A nanobody against ribosome-binding factor A

The nanobody covers a mostly helical surface of bacterial ribosome-binding factor A, where hydrophobic side chains lie among charged and polar ones. All structures and binding effects described here come from computation rather than measurement.

Target sequence: MRPRTSGGQRPTRVAELLRQCLAEIFLNRCANPRLQSLTITDVVMSPDLKQARISYLVRGGGDPGQLGEDLRRAQGFIKQEVARAHILRVMPEIIFVADQGLEQTQRLAQLLDQVRGDAEEG

Starting nanobody sequence: EVQLVESGGGLVRAGGSLRLSCAASLRLDLSTFFAAGWFRQDPGKEREFVAAIGLILGSRSYPDSVKGRFTISKDNARNAVYLQMNNLKPEDTAVYYCAVARRYTRRVEDYVYWGQGTQVTVSS

Computed backbone of the complex, before any changes:
């Protein structure tokens, strides 16, 4: 039984449990290699715990549309596996969102690598 | 911080069985750890992954060398993790360590707390 902080579950604790549950599901219970390597960057629960927003990494060279479709097709399976974990009182709507913040971080990293490459050549 | 204590090791003939136990000093199902694992080590060698169990869904993972012979399990009420080892071979001789990690993983470097180990010796 996972710990509770009050008579109901707190959104931040539920988010952490869901994050870890999803990591176990993707790594060990999914057959699709794209889902097996999926990296979750954030999980945010709505205050009423009816919605979960799952941010994930889209690896360089990957097809964001394909991964989004893979996740949509797997929704039922994912919810079934989460239900088996017994970490939620009510199954939320699960929304997967590609993490745009990583794209900006990657652009900054590319810029920094370009500066370093210029210095090494120069 | 958690303390882990292994027990159940010993001397057994090839083909025999042993059950290792790992007692934890805190409730693993109420902790920030999300995996428990067993590793083994011969003198002078690096630790080898033997089994992992996810502490949320109970997903179990094994290398091919022990798959079908070894079973990891957990008992939340007893706050313990077990390794059932069947069909033991001389190659299984090693010190066996219990460990926990903050995520489901097979990688030794991701495990953060370790027990002191229990010797398993399999004679021909």
């Amino acid at each position: 039984m996972r710990p509770r902080t009050s008579g109901g579950q707190r959104p931040t604790r539920v988010a952490e449990l869901l994050r870890q549950c999803l990591a176990e599901i993707f790594l060990n219970r999914c057959a699709n290699p794209r889902l097996q390597s999926l990296t979750i960057t954030d999980v945010v629960m709505s205050p009423d715990l009816k919605q979960a927003r799952i941010s994930y990494l889209v690896r360089g060279g990957g097809d964001p549309g394909q991964l989004g479709e893979d996740l949509r097709r797997a929704q039922g399976f994912i919810k079934q596996e989460v239900a088996r974990a017994h970490i939620l009182r009510v199954m939320p709507e699960i929304i997967f969102v590609a993490d745009q913040g990583l794209e900006q971080t990657q652009r900054l990293a590319q810029l920094l690598d370009q500066v370093r490459g210029d210095a090494e050549e120069g | 911080e958690v303390q882990l204590v292994e027990s159940g090791g010993g001397l057994v003939r090839a083909g025999g069985s042993l059950r290792l136990s790992c007692a934890a000093s805190l409730r693993l199902d109420l902790s920030t750890f999300f995996a428990a694992g067993w590793f083994r080590q011969d003198p002078g060698k690096e630790r080898e992954f033997v089994a992992a169990i996810g502490l949320i869904l109970g997903s179990r993972s094994y290398p091919d060398s022990v798959k079908g012979r070894f079973t990891i399990s957990k008992d939340n009420a007893r706050n313990a993790v077990y390794l059932q080892m069947n069909n033991l071979k001389p190659e299984d001789t090693a010190v066996y360590y219990c460990a926990v990690a903050r995520r489901y993983t097979r990688r030794v470097e991701d495990y953060v707390y370790w027990g002191q180990g229990t010797q398993v010796t399999v004679s021909s």

Residues are numbered sequentially along each chain, without an antibody numbering scheme, and every substitution is in the nanobody. At the start, its CDR1 lies against the target's L17 and Q20, CDR2 spans the surface from Q20 to R29 and reaches R84 and A85, and CDR3 meets E24, L27 and N28. Each step is made on the best design so far and compared with it.

The first step is F34L in CDR1, and the modelled interface deteriorates sharply. F34 rests against the target's L17 and Q20, whereas the leucine variant has no reliable placement on the target. Leucine is also hydrophobic, so the likely loss is the broad, flat face of the ring. The starting design stays.

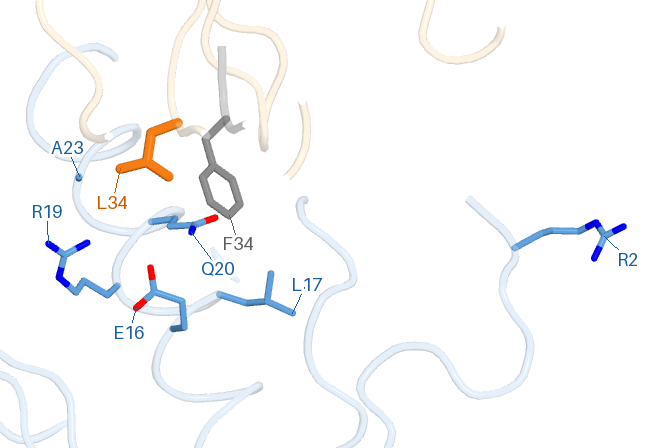
F34L near the target's E16, L17 and Q20, with the old side chain in gray, the new one in orange and target residues in blue. Here and below, any dashes link polar atoms that lie close in one sampled model; some don't hold up in repeat predictions, and the text doesn't count them.

Next come I56Y and S59Q in CDR2 with Y104H in CDR3, a combination predicted to be very harmful. In the starting design, I56 sits against the target's Q20 and C21, S59 hydrogen-bonds to E24 and R29, and Y104 lies along E24, L27 and N28. No dependable binding mode emerges for the variant. The larger CDR2 side chains may crowd the site, but this step cannot separate the three substitutions, and none is kept.

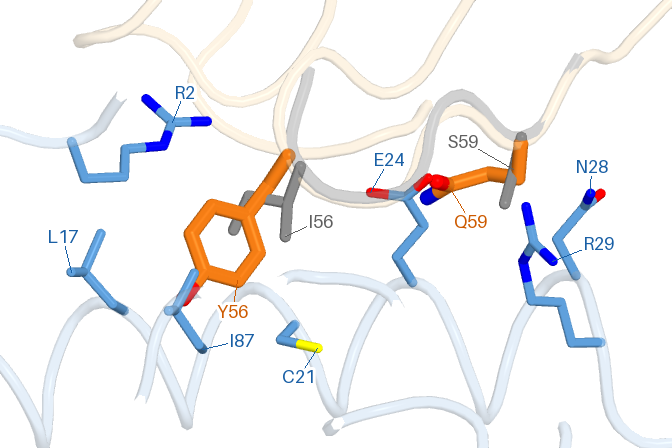
I56Y and S59Q laid onto the earlier design's pose, near the target's C21, E24, N28 and R29.

With L57Y in CDR2, predicted affinity decreases steeply. L57 nestles among the target's C21, I25 and A85 and the side chains of E24, R29 and R84, while its backbone hydrogen-bonds to E24 and R29. The tyrosine variant cannot be placed with confidence, perhaps because a long, rigid ring does not fit a hollow that suits leucine. L57 is retained.

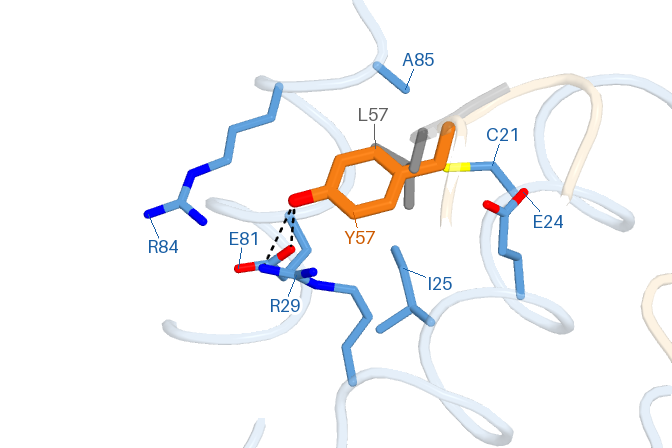
L57Y among the target's C21, E24, I25, R29, R84 and A85.

T32R in CDR1 is predicted to stabilize the complex. Neither threonine nor arginine holds a steady contact with the target here, but the nanobody shifts and its F34 now also reaches the target's E16. The benefit may therefore be indirect, arising from how the loop sits. T32R joins the best design so far.

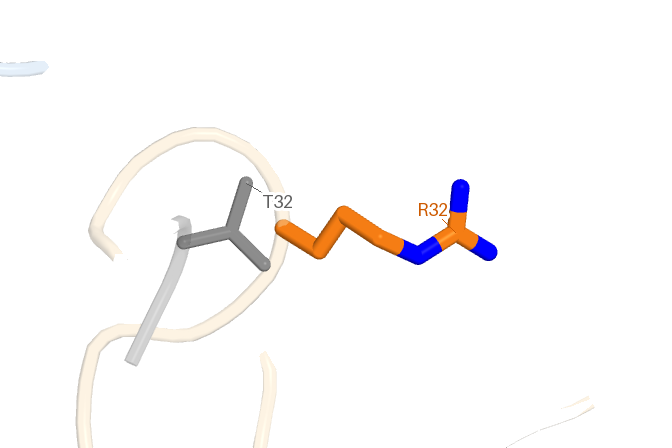
T32R, with no target residue close enough to be drawn.

When F34D, L57I and R106F are made together, the modelled interface deteriorates badly. F34 loses the ring that covers the target's E16, L17 and Q20, L57 becomes branched close to the backbone, and R106 in CDR3 has no steady contact to lose. The variant has no trustworthy pose. An aspartate beside the acidic E16 is a plausible cause, as is the altered shape at 57, but neither is isolated. All three are dropped.

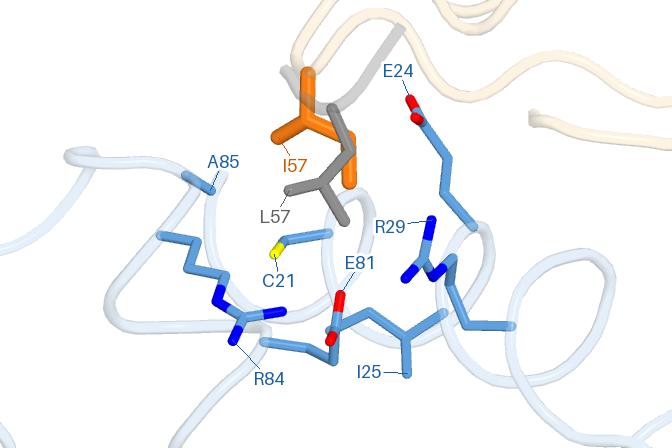
L57I among the target's C21, E24, I25, R29, R84 and A85.

G54N in CDR2 is predicted to destabilize the complex severely. G54 only grazes the target's E24, yet with asparagine the nanobody finds no convincing placement. Glycine may matter for the space it leaves or for the backbone angles it permits, and it stays.

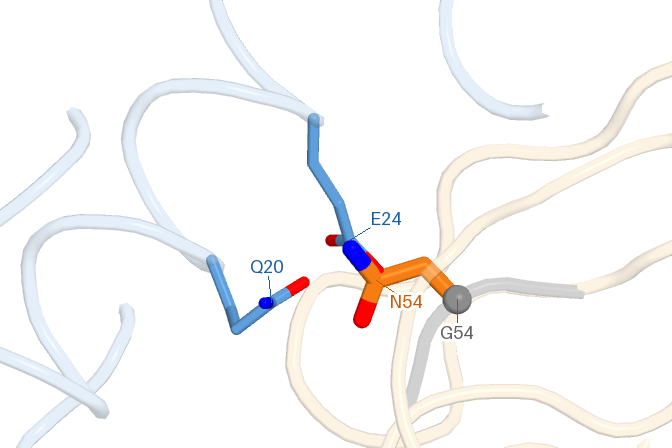
G54N laid onto the earlier design's pose, near the target's Q20 and E24.

L57D brings a large decrease in predicted affinity. The leucine's contacts with the target's C21, I25 and A85 give way to an unresolved binding mode. Although the target's R29 and R84 are nearby, aspartate probably cannot repay the cost of burying a charge in this partly hydrophobic hollow. The substitution is discarded.

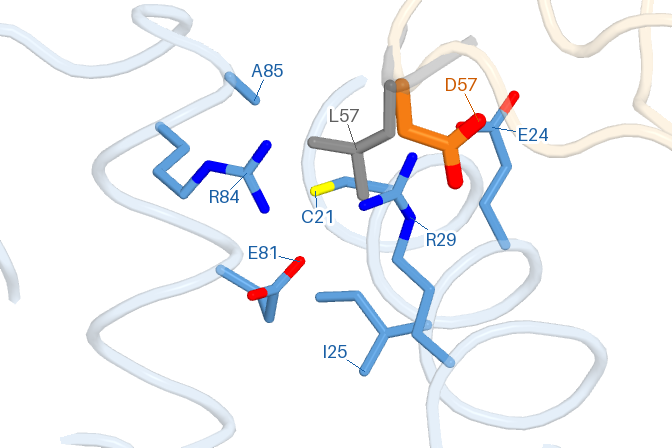
L57D laid onto the earlier design's pose, among the target's C21, E24, I25, R29 and R84.

R103N in CDR3 is predicted to be harmful. Both side chains merely brush the target's Q20, so local contacts do not explain the result. The visible change is in CDR1, where L30 loses its backbone hydrogen bond to the target's R13 and its contact with L17. R103 may help position the neighbouring loop, and it is kept.

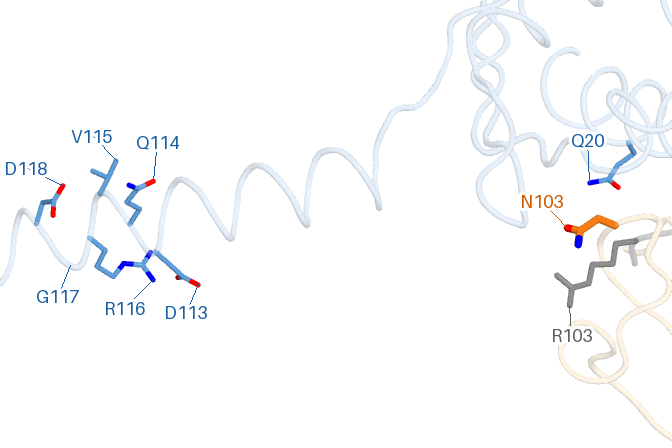
R103N near the target's Q20 and its D113 to D118 stretch.

The combination of L55R and G58R in CDR2 with R106S leaves predicted affinity about the same. Position 55 keeps its backbone hydrogen bond to the target's E24, R58 makes one too, and S106 lightly touches L27. Backbone bonds need no particular side chain, which may explain the tolerance. Elsewhere, the nanobody's R102 gains a backbone bond to Q20 and Y104 reaches A23, but Y104 loses its bond to N28, L30 loses its contacts, and R107 approaches the target's like-charged R59. The best design so far is unchanged.

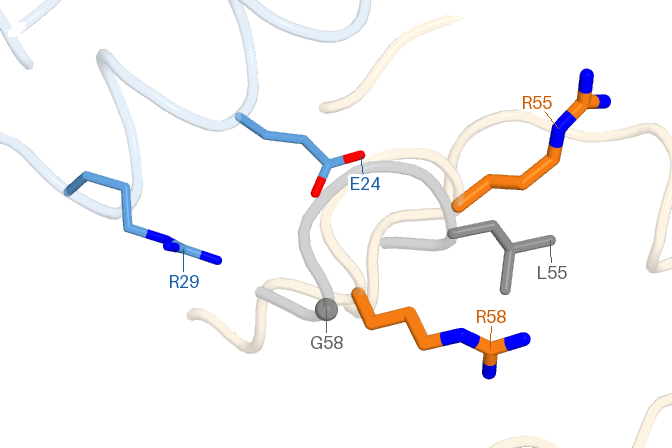
L55R and G58R beside the target's E24 and R29.

With A35R in CDR1, the modelled interface improves. Alanine has no steady contact, whereas the long, positive arginine forms a salt bridge with E120 near the target's C-terminus. The pose shifts, so that the nanobody's Y104 meets A23 and R106 hydrogen-bonds to the backbone of L27, while L30 lets go of R13 and L17, and L57 loses its backbone bond to R29. The gain could come from the salt bridge, the new seating or both. A35R is carried forward.

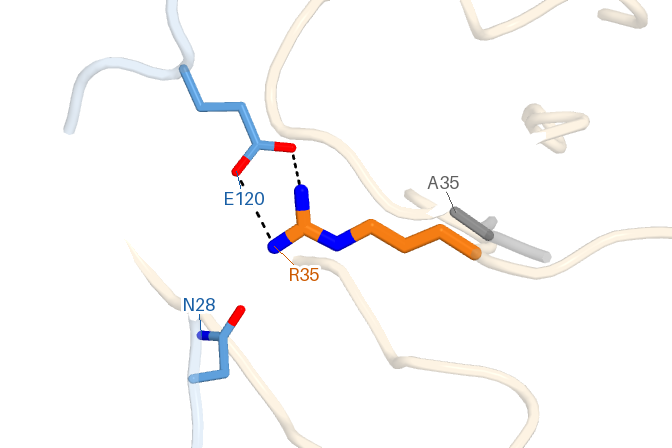
A35R with the target's N28 and E120.

R106V on its own is predicted to be harmless, though it brings no gain. Valine gives up the arginine's hydrogen bond to the target's L27 backbone and its contact with E120, and the nanobody's S59 no longer rests on N28. These contacts apparently contribute little. The best design so far keeps R106.

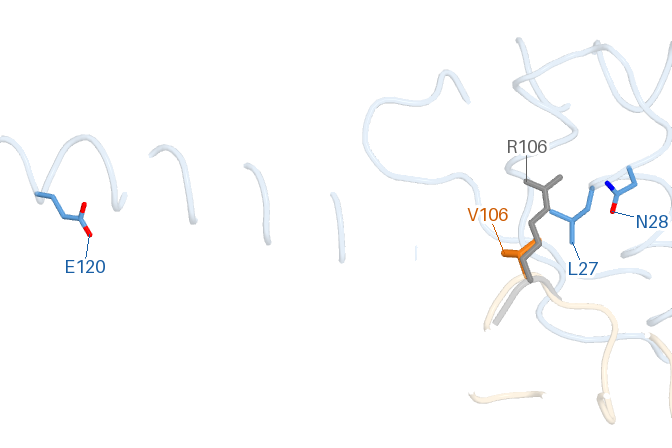
R106V near the target's L27, N28 and E120.

G54Y is predicted to be strongly destabilizing. Glycine's light touch on the target's E24 is replaced by a bulky ring, and no credible pose results. Together with G54N, this suggests that the position has little room for a side chain or needs glycine's flexibility. G54 remains.

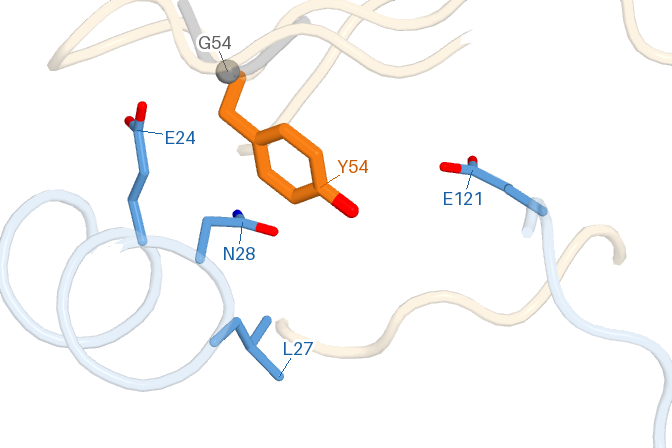
G54Y near the target's E24, L27 and N28.

Y104H, now alone, makes no appreciable difference to predicted affinity. Histidine preserves the backbone bond to the target's Q20, the contacts with A23, E24 and L27, and the hydrogen bond to N28, though it no longer lies against N28. The nanobody's L57 regains its backbone bond to R29, and R106 trades its bond to L27 for simple contact. A smaller polar ring seems sufficient, which points to I56Y or S59Q as the trouble in the second step. The substitution is not adopted.

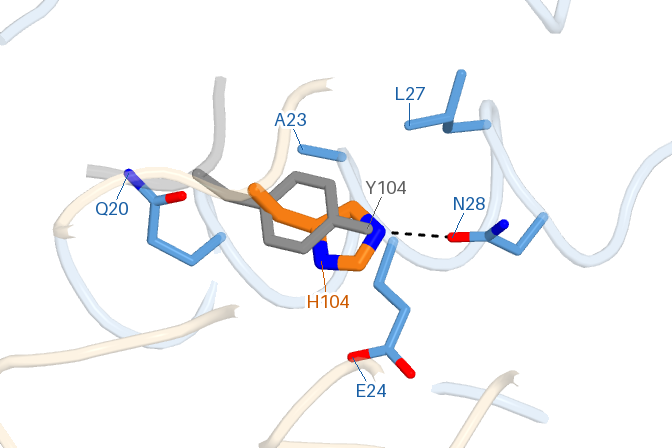
Y104H against the target's Q20, A23, E24, L27 and N28.

After I56H, the modelled interface deteriorates greatly. Isoleucine fits against the target's Q20 and C21, while histidine only skims E24, A85 and I87, and the neighbouring L57 also loses the target's C21. A flat, polar ring appears unable to replace the compact hydrophobic group that seats this loop. I56 stays.

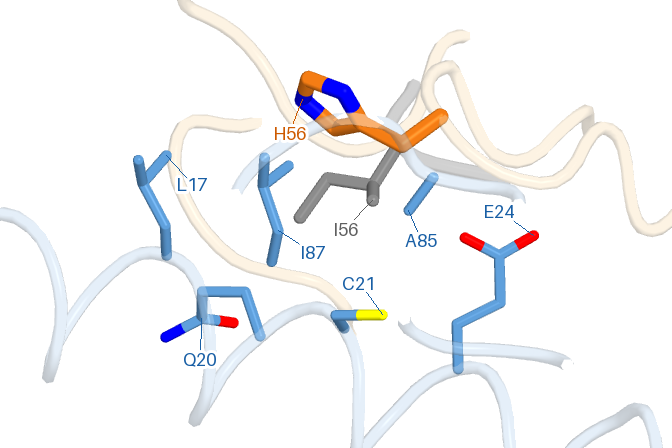
I56H near the target's Q20, C21, E24, A85 and I87.

G54D, G58R and Y104F together are predicted to be highly harmful. Beforehand, G54 is just within reach of the target's E24, G58 bonds to it through the backbone, and Y104 hydrogen-bonds to N28. Afterwards the binding mode is uncertain. Phenylalanine lacks tyrosine's hydroxyl, but G54D is the likeliest cause, since it brings a negative charge near E24 at a position that has tolerated neither earlier replacement, while G58R appeared in a neutral variant. None is retained.

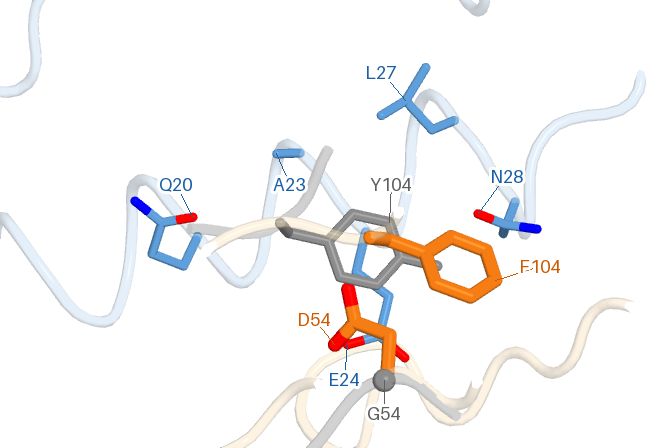
Y104F and G54D laid onto the earlier design's pose, near the target's Q20, E24, L27 and N28.

With L30S and F34Y in CDR1 and R106V in CDR3, predicted affinity increases. Y34 keeps a ring against the target's Q20 and exchanges contact with L17 for contact and a hydrogen bond with E16, a good partner for a hydroxyl. Position 30 has no steady contact before or after, V106 gives up the arginine's contacts and just grazes L27, and the nanobody's R32 now lies against the target's R13. F34Y is an attractive explanation, given that R106V was neutral alone, but its effect is not separated from the others. All three are kept.

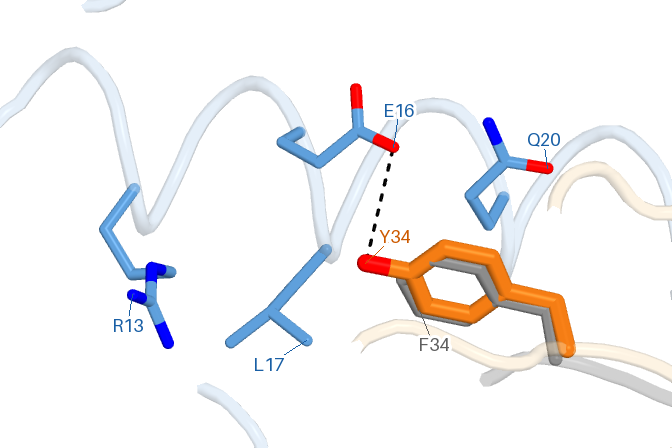
F34Y beside the target's R13, E16, L17 and Q20.

This variant, carrying L30S, T32R, F34Y, A35R and R106V, is the best overall. It is predicted to bind far better than the starting design, with a confidently modelled interface.

Final nanobody sequence: EVQLVESGGGLVRAGGSLRLSCAASLRLDSSRFYRAGWFRQDPGKEREFVAAIGLILGSRSYPDSVKGRFTISKDNARNAVYLQMNNLKPEDTAVYYCAVARRYTVRVEDYVYWGQGTQVTVSS

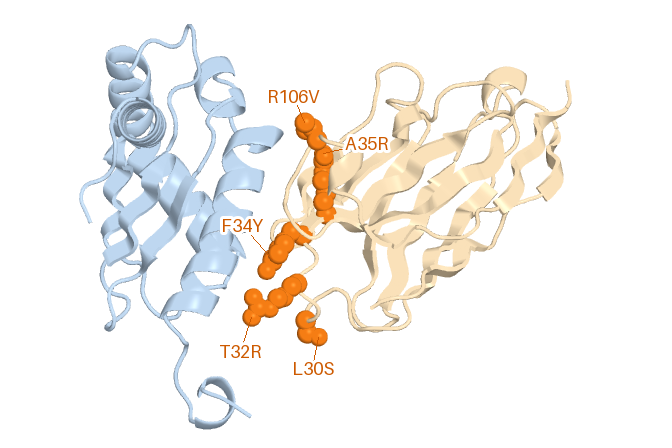
The whole final complex, with the target in pale blue, the nanobody in pale orange and the side chains that differ from the start as orange spheres.

The predictions favor an interface built on CDR2, with compact hydrophobic side chains at I56 and L57 against the target's Q20, C21, I25 and A85, and glycine at 54. The loop's backbone hydrogen-bonds to the target's E24, while the small polar S59 bonds to E24 and R29, and S61 to N28. On either side they favor rings that can hydrogen-bond: tyrosine at 34 for the target's E16 and Q20, and tyrosine or histidine at 104 for the surface from A23 to N28.

Arginine is favored at nanobody positions 32, 35 and 103, for less certain reasons: R32 sits close to the target's like-charged R13, the R35 salt bridge is not among the final design's contacts, and R103 hardly meets the target. Positions 55, 58 and 106 appear more forgiving. The changes the predictions advise against are adding a side chain at 54, putting a ring at 56, placing a bulky ring or a negative charge at 57, and removing the ring at 34.